# Fitting a minibinder to a mixed charged and hydrophobic site

A surface that places exposed hydrophobic side chains beside clusters of acids and bases poses a chemical problem: a binder must cover the greasy parts without stripping water from charges it cannot pair. Here that surface belonged to a 4'-phosphopantetheinyl transferase family protein from Flavobacteriaceae, and the binder was a helical miniprotein of 64 residues.

Target sequence: MIGTYYARISREYHDELIQRFLRDFSKEFQYKILNYRRWQDAQLSLLGRLLLKQGLKDLHNIPTNKNLDIQYSDYNKPYLVNEFLKFSISHSGNIAVCTITNFNDIGIDIEKMKSVEVSLFKNQMTIFEWKLINNSIDKKNAFYNYWTQKEAVIKANGKGLSIPLTSFEIIDSQVLLNNELYTLKELKIAQDYKCHLAIKGCLNNMVKSPEVRGIDVSFLLFN

Starting binder: VNRFFERFLKFLDSNNFNPEKVEKLTLLFLRFYLRYLDDDDADDDFDDFLNDGFEDFYDYWFDF

The two are predicted to dock like this:
Amino acid sequence: MIGTYYARISREYHDELIQRFLRDFSKEFQYKILNYRRWQDAQLSLLGRLLLKQGLKDLHNIPTNKNLDIQYSDYNKPYLVNEFLKFSISHSGNIAVCTITNFNDIGIDIEKMKSVEVSLFKNQMTIFEWKLINNSIDKKNAFYNYWTQKEAVIKANGKGLSIPLTSFEIIDSQVLLNNELYTLKELKIAQDYKCHLAIKGCLNNMVKSPEVRGIDVSFLLFN
Amino acid sequence: VNRFFERFLKFLDSNNFNPEKVEKLTLLFLRFYLRYLDDDDADDDFDDFLNDGFEDFYDYWFDF
């Protein structure tokens, strides 16, 4: 089972979200949130964790009335201690997403698509991938399609920035990285956003498409 | 060329980093660029990012 939750930030509810929920997390996380220059970055980061708590409750019957036991790997990947569950968080623009599974290692990446000079990223793509991007009618969409897939794969792998993006190639929504198969799935979150999840193994064994739910900030506060 | 890219290149030139460090910093810069390229008020964040050597992006990348 793979379940994905997303939420948009809200200026109106920002102070209440911080006041109500920030204390439920580690002092290190609290410090990080309180030191963001922009309230948007602080809320995006907090929402990722609140979406995780909501998804654990709704999909896996895990109570959210106490602190989650989240540790960090040697590569700084957050994980749940003493749970079979895997999760990944991402945010961009005004949207945060969190995906949760009991199946295998998972990663997610969301990006608000902007008018970017895609040639700056040529060296982050394989020769074949770059050829497809450069020959596309809509180069921006093609770039974000490949970029979010690559970022999702390295998040799922969990070794982070130690993995060169050119060391693996995306072929038919699949990646072979160090003899491990990863399957990619596009998630339609919002207009002008590109979002992919990556899961270790074959997604066809999952039986159904990943579930995607939008959550209003007001629901997190009042329900 | 984007104003952050010019400043990043000057930062690299001023510090004489080894090639491995340059490659890592370039990737981190590209991620900053994607996140903030349209934000008019990002100059202070970019200054902080350069002064920190991109360590905040490196440490929390899985959350982005």

All structures were predicted and all binding outcomes inferred from them; nothing was measured. Each round made several swaps in the best binder so far, called the reference. Swapped residues always belong to the binder, and their contact partners to the target unless stated otherwise.

## 1. Y33W/L37F/D63V

Binder Tyr33 rested on target Val116, Leu120 and Phe121, Leu37 touched Lys114 and Val116, and Asp63 formed salt bridges with Lys32 and Arg49. The takeaway was that predicted binding deteriorated, so the start remained the reference.

Trp33 left the hydrophobic patch for Lys114, Phe37 made only a backbone hydrogen bond, and Val63 traded salt bridges for packing against Pro78 and Ile89. Lost hydrophobic cover or charge pairing could have been responsible.

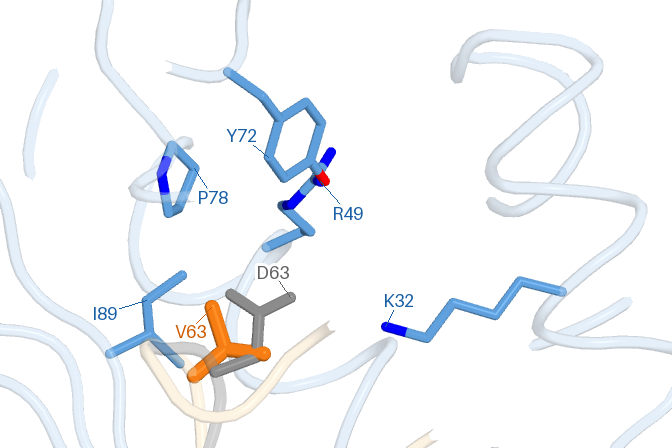
D63V is shown with the old side chain gray, the new one orange, and target Lys32, Arg49, Pro78 and Ile89 blue. Only one of the repeated predictions is pictured each time, with dashes for its possible hydrogen bonds; the text goes by what most predictions agree on, which may be fewer bonds.

## 2. E23R/F62Y/D63E

Binder Glu23 had no steady partner, Phe62 lay among target Asn76, Lys77, Pro78, Lys155, Gly158 and Gly160, and Asp63 paired with Lys32 and Arg49. Here the swaps raised predicted binding, and this variant became the reference.

Arg23 reached Pro164 and hydrogen-bonded to the Leu161 backbone, Tyr62 added hydrogen bonds to the Gly158 and Gly160 backbones, and Glu63 kept the salt bridges. Satisfying exposed backbone groups plausibly helped, though no swap was tested alone.

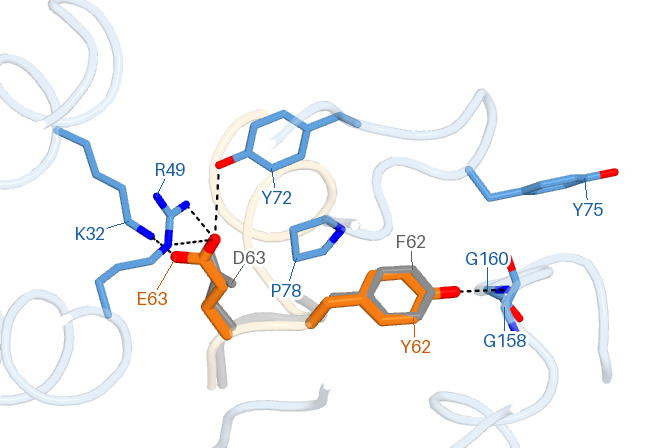
F62Y/D63E is shown with target Lys32, Arg49, Pro78, Gly158 and Gly160.

## 3. D59F/Y60A/F64P

Binder Asp59 hydrogen-bonded to target Asn76, Tyr60 leaned on Lys32, and Phe64 touched His91 while its backbone bonded to Ser90 and Lys155. Predicted affinity stayed about the same, and the reference was kept.

Phe59 packed against Asn76, Ala60 lost contact, and Pro64 met Ile89. The old contacts were perhaps minor, or offset by the new packing.

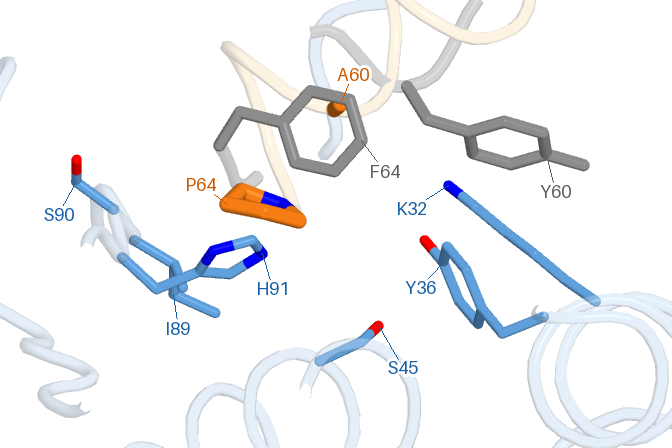
Y60A/F64P is shown with target Lys32, Ile89, Ser90 and His91.

## 4. Y62H/E63Y

Binder Tyr62 sat between the target's Asn76 and Gly158 loops, and Glu63 paired with Lys32 and Arg49. The takeaway was that computed binding held roughly steady, leaving the reference unchanged.

His62 only grazed Lys155, as Tyr63 did Ile89 and Lys155. The contacts did not explain why so much could be lost so cheaply.

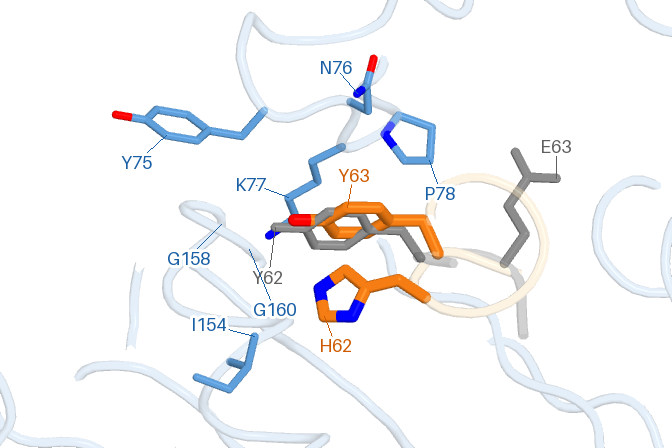
Y62H/E63Y is shown with target Asn76, Lys77, Pro78, Gly158 and Gly160.

## 5. R23M/A42T

Binder Arg23 bonded to the target's Leu161 backbone and touched Pro164, while Ala42 brushed Arg38. Here the swaps lowered predicted binding and were dropped.

Met23 kept the Pro164 contact, and Thr42 had no steady partner. Methionine's side chain cannot donate arginine's hydrogen bond, a plausible cost, although binder Tyr33 and Tyr36 also lost hydrogen bonds.

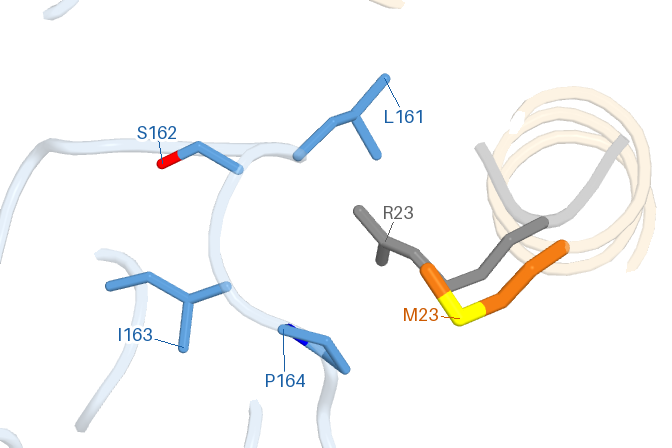
R23M is shown with target Leu161, Ser162, Ile163 and Pro164.

## 6. K24R/L30I

In the binder's second helix, Lys24 touched target Leu161, and Leu30 covered Leu120, Phe121 and Gln124. Predicted affinity went down, so the reference stood.

Arg24 still touched Leu161, but Ile30 exchanged Leu120 for Trp147, and binder Tyr33 and Leu34 lost some packing. Isoleucine branches closer to the backbone than leucine, which may have disturbed the fit of this helix face.

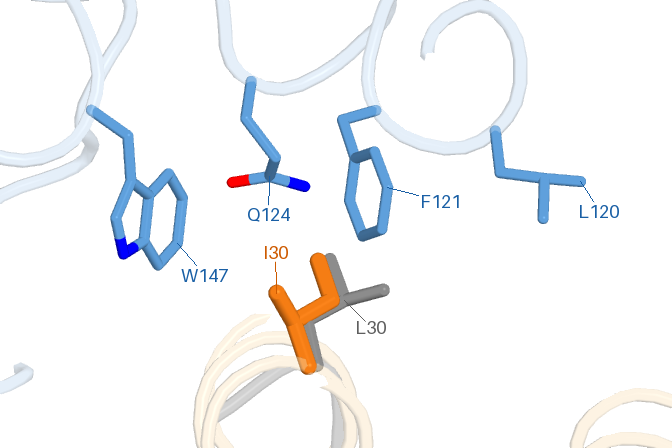
L30I is shown with target Leu120, Phe121, Gln124 and Trp147.

## 7. R35K/Y58G

Binder Arg35 paired with target Asp41 and hydrogen-bonded to His91, while Tyr58 rested on Leu161. The takeaway was that modelled binding held about steady, and neither swap was kept.

Lys35 found a different acid, Glu111, and Gly58 had no steady contact. One salt bridge may have replaced another, and the ring at position 58 appeared dispensable.

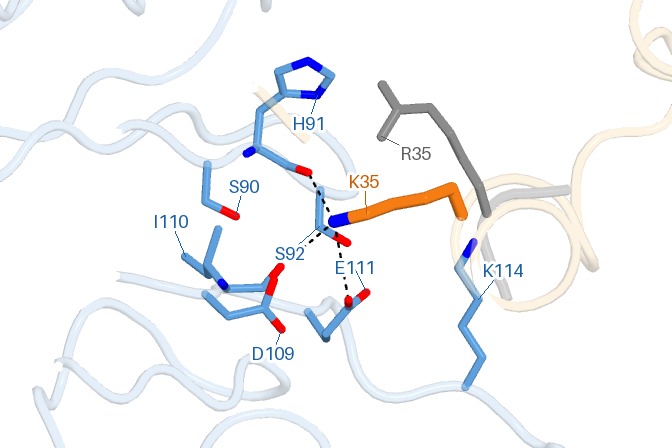
R35K is shown with target His91, Ile110, Glu111 and Lys114.

## 8. Y33I/L34D/D59H/Y62E

Binder Tyr33 touched target Leu120 and Phe121, and Leu34 nestled among Val116, Phe121, Phe143, Tyr144 and Trp147. Asp59 bonded to Asn76, and Tyr62 spanned the Asn76 and Gly158 loops. Here the swaps lowered predicted binding sharply and were discarded.

The binder could no longer be placed reliably, so no new contacts could be read. Burying Asp34's charge in an aromatic pocket was the likeliest cause, but the other swaps may have contributed.

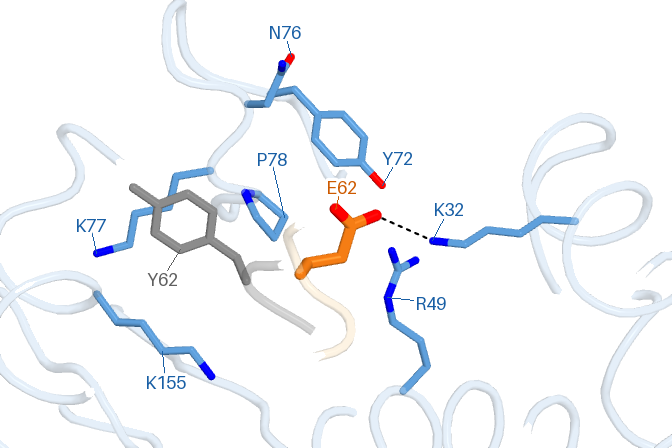
Y62E is shown with target Asn76, Lys77, Pro78 and Lys155.

## 9. F4L/K24I/R31K/F64M

Binder Phe4 had no steady partner, Lys24 touched target Leu161, Arg31 paired with Glu151, and Phe64 lay against His91. Predicted affinity went up, making this variant the reference.

Lys31 now bridged Asp109, Glu111 and Glu151. Ile24 packed against Leu161, Met64 bonded through its backbone to Ser90 and His91, and Leu4 stayed off the interface. Lysine's compact charged tip may have suited the acid cluster, and isoleucine its greasy neighbor, but their effects were not separated.

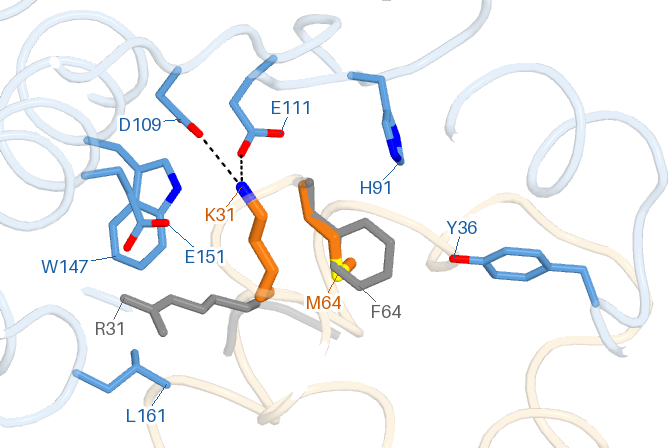
R31K/F64M is shown with target His91, Asp109, Glu111 and Glu151.

## 10. L37Q/D45L

Leu37, in a binder loop, touched target Lys114 and Val116, while Asp45, in the third helix, paired with Arg37 and Arg38. The takeaway was that predicted binding improved, and both swaps entered the reference.

Gln37 hydrogen-bonded to the Ser115 backbone, Leu45 lay along the same arginines, and binder Asp38 gained a salt bridge to Lys114. Exposed salt bridges often contribute little in water, so the new packing and loop contacts may have outweighed those given up.

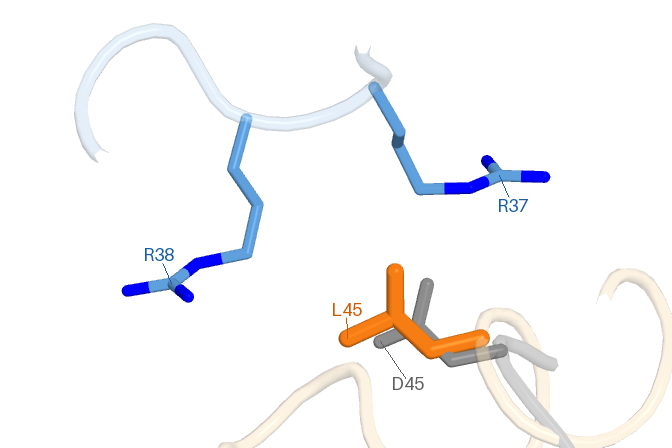
D45L is shown with target Arg37 and Arg38.

## 11. F5D/I24M/Y62Q/E63L

Binder Phe5 touched target Leu120, Ile24 touched Leu161, Tyr62 spanned the Asn76 and Gly158 loops, and Glu63 paired with Arg49. Predicted affinity went down, and the reference stayed.

Asp5 set a charge against Leu120, Met24 kept Leu161, Gln62 retained only Asn76, and Leu63 met His91 without a salt bridge. Binder Trp61 also lost its hydrogen bond to Glu151. Since round 4 tolerated losses at 62 and 63, the changes at Asp5 or Trp61 may have mattered.

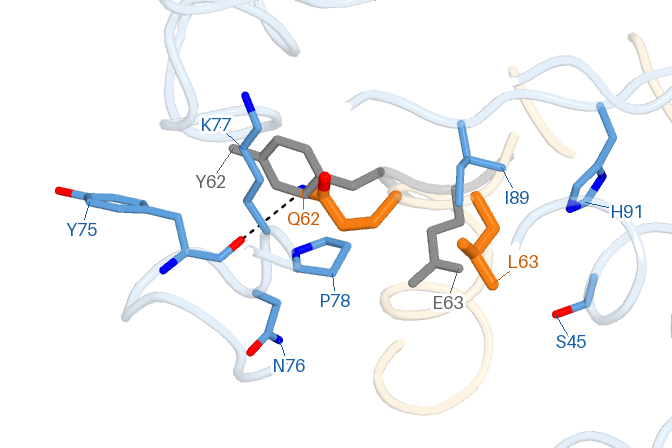
Y62Q/E63L is shown with target Asn76, Pro78, Ile89 and His91.

## 12. R35A/L45V/Y62R/E63M

Binder Arg35 engaged target Asp41 and His91, Leu45 lay on Arg37 and Arg38, Tyr62 sat between its loops, and Glu63 paired with Arg49. Here the swaps lowered computed binding and were not carried forward.

The binder shifted, with Arg62 reaching Glu28 and Met63 reaching Phe29. Ala35 kept only a backbone bond, Val45 scarcely met the arginines, and binder Lys31 lost Asp109 and Glu111. Loosening several anchors together probably cost more than the new contacts repaid.

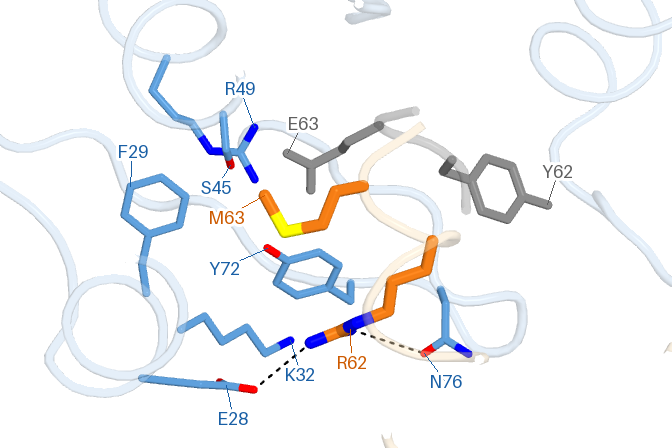
Y62R/E63M is shown with target Glu28, Phe29, Arg49 and Asn76, with the old binder laid onto the new pose.

## 13. D38T/D59E/Y62H

Binder Asp38 paired with target Lys114, Asp59 grazed Asn76, and Tyr62 bonded to the Gly158 and Gly160 backbones. The takeaway was that predicted binding held roughly steady, so the reference remained.

Thr38 still touched Lys114, Glu59 approached the like-charged Glu28, and His62 bonded to the Tyr75, Asn76 and Gly158 backbones. These bonds may have balanced the poorer charge pairing.

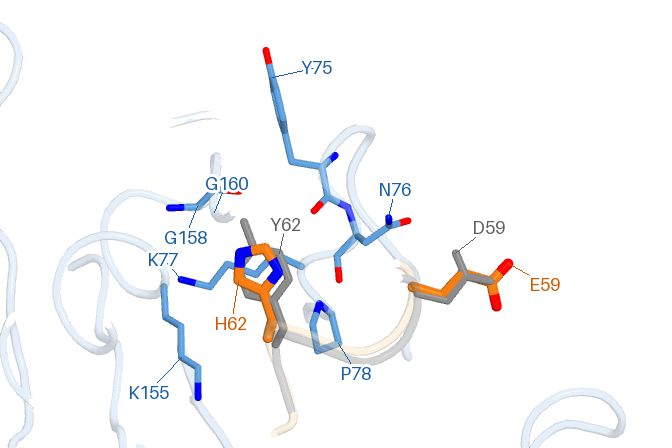
D59E/Y62H is shown with target Tyr75, Asn76, Lys155 and Gly158.

## 14. L28P/L30E

Binder Leu28 rested on target Leu161, and Leu30 on Leu120, Phe121 and Gln124. Here the swaps lowered modelled binding and were dropped.

Pro28 still touched Leu161, while Glu30 hydrogen-bonded to Gln124 but lost Leu120. Proline tends to disrupt helices, and a carboxylate is costly beside Phe121, so either could have been responsible.

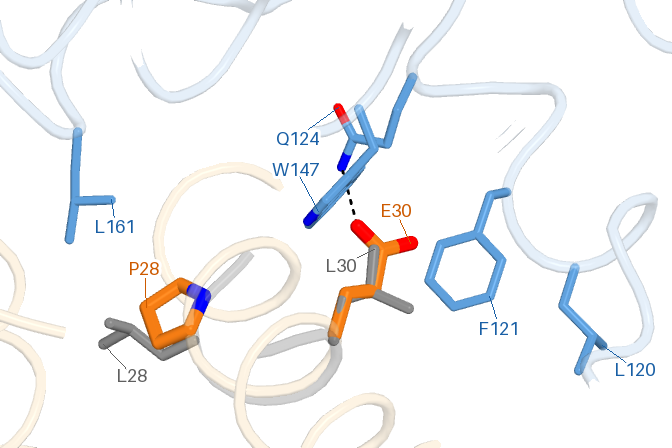
L28P/L30E is shown with target Leu120, Phe121, Gln124 and Leu161.

## 15. R35Q/D39N/Y62F

Binder Arg35 paired with target Asp41, Asp39 paired with Arg38, and Tyr62 bonded to the Gly158 and Gly160 backbones. Predicted affinity stayed about the same, and the reference was retained.

Gln35 kept only its backbone bond to Lys114, Asn39 brushed Arg38, and Phe62 preserved the ring packing. The lost polar contacts apparently added little net benefit, which cautioned against crediting round 2 to the tyrosine hydroxyl.

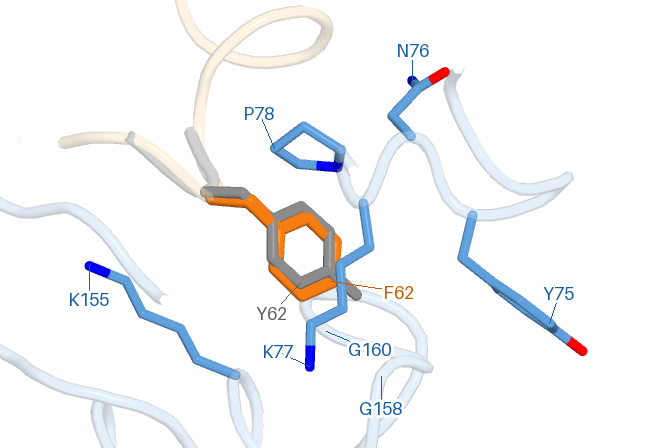
Y62F is shown with target Asn76, Pro78, Lys155, Gly158 and Gly160.

## 16. K31H/Y33F/M64Y

Binder Lys31 bridged the target's acid cluster, Tyr33 covered Val116, Leu120 and Phe121 while bonding to the Glu117 backbone, and Met64's backbone held Ser90 and His91. The takeaway was that predicted binding deteriorated, leaving the reference in place.

His31 touched Trp147 and hydrogen-bonded to Glu151, Phe33 retained only Leu120, and Tyr64 kept the backbone bonds while adding a hydrogen bond to target Tyr36. Mostly neutral histidine probably served the acids poorly, though the losses at 33 could also have counted.

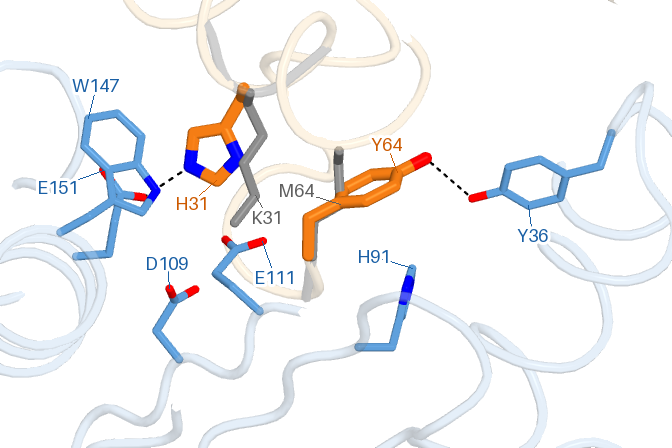
K31H/M64Y is shown with target Tyr36, His91, Asp109, Glu111, Trp147 and Glu151.

## What the predictions favored

The best design came from round 10 and combined E23R/F62Y/D63E, F4L/K24I/R31K/F64M and L37Q/D45L. Its predicted binding was far better than the start's, and its interface was modelled with confidence.

Final binder: VNRLFERFLKFLDSNNFNPEKVRILTLLFLKFYLRYQDDDDADDLFDDFLNDGFEDFYDYWYEM

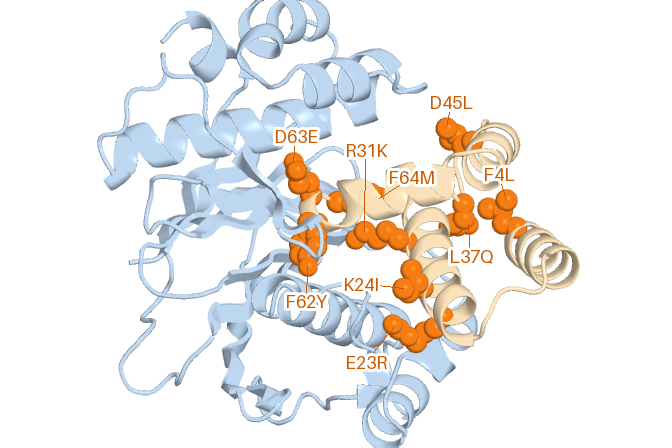
The final complex is shown with the target pale blue, the binder pale orange, and side chains that differ from the start as orange spheres.

Because swaps always came in groups, preferences at single positions remained inferences. The predictions favored a second helix presenting Leu30, Tyr33 and Leu34 to the target's hydrophobic patch around Leu120, Phe121 and Trp147, with Lys31 offering a positive charge to Asp109, Glu111 and Glu151. They also favored a hydrogen-bond donor at binder position 23 and a hydrophobic side chain at 24, both near target Leu161, along with glutamine at 37 and leucine at 45. Binder Trp61 packed against target Ile154, Lys155 and Leu161 but was never varied.

Binder positions 35, 58 to 60 and 62 to 64 were more forgiving, although only ring-bearing side chains appeared at 62 in variants that held or improved. The predictions argued against acids at the hydrophobic positions 5, 30 and especially 34, proline within the second helix, replacing Tyr33, and giving up anchors across the interface all at once.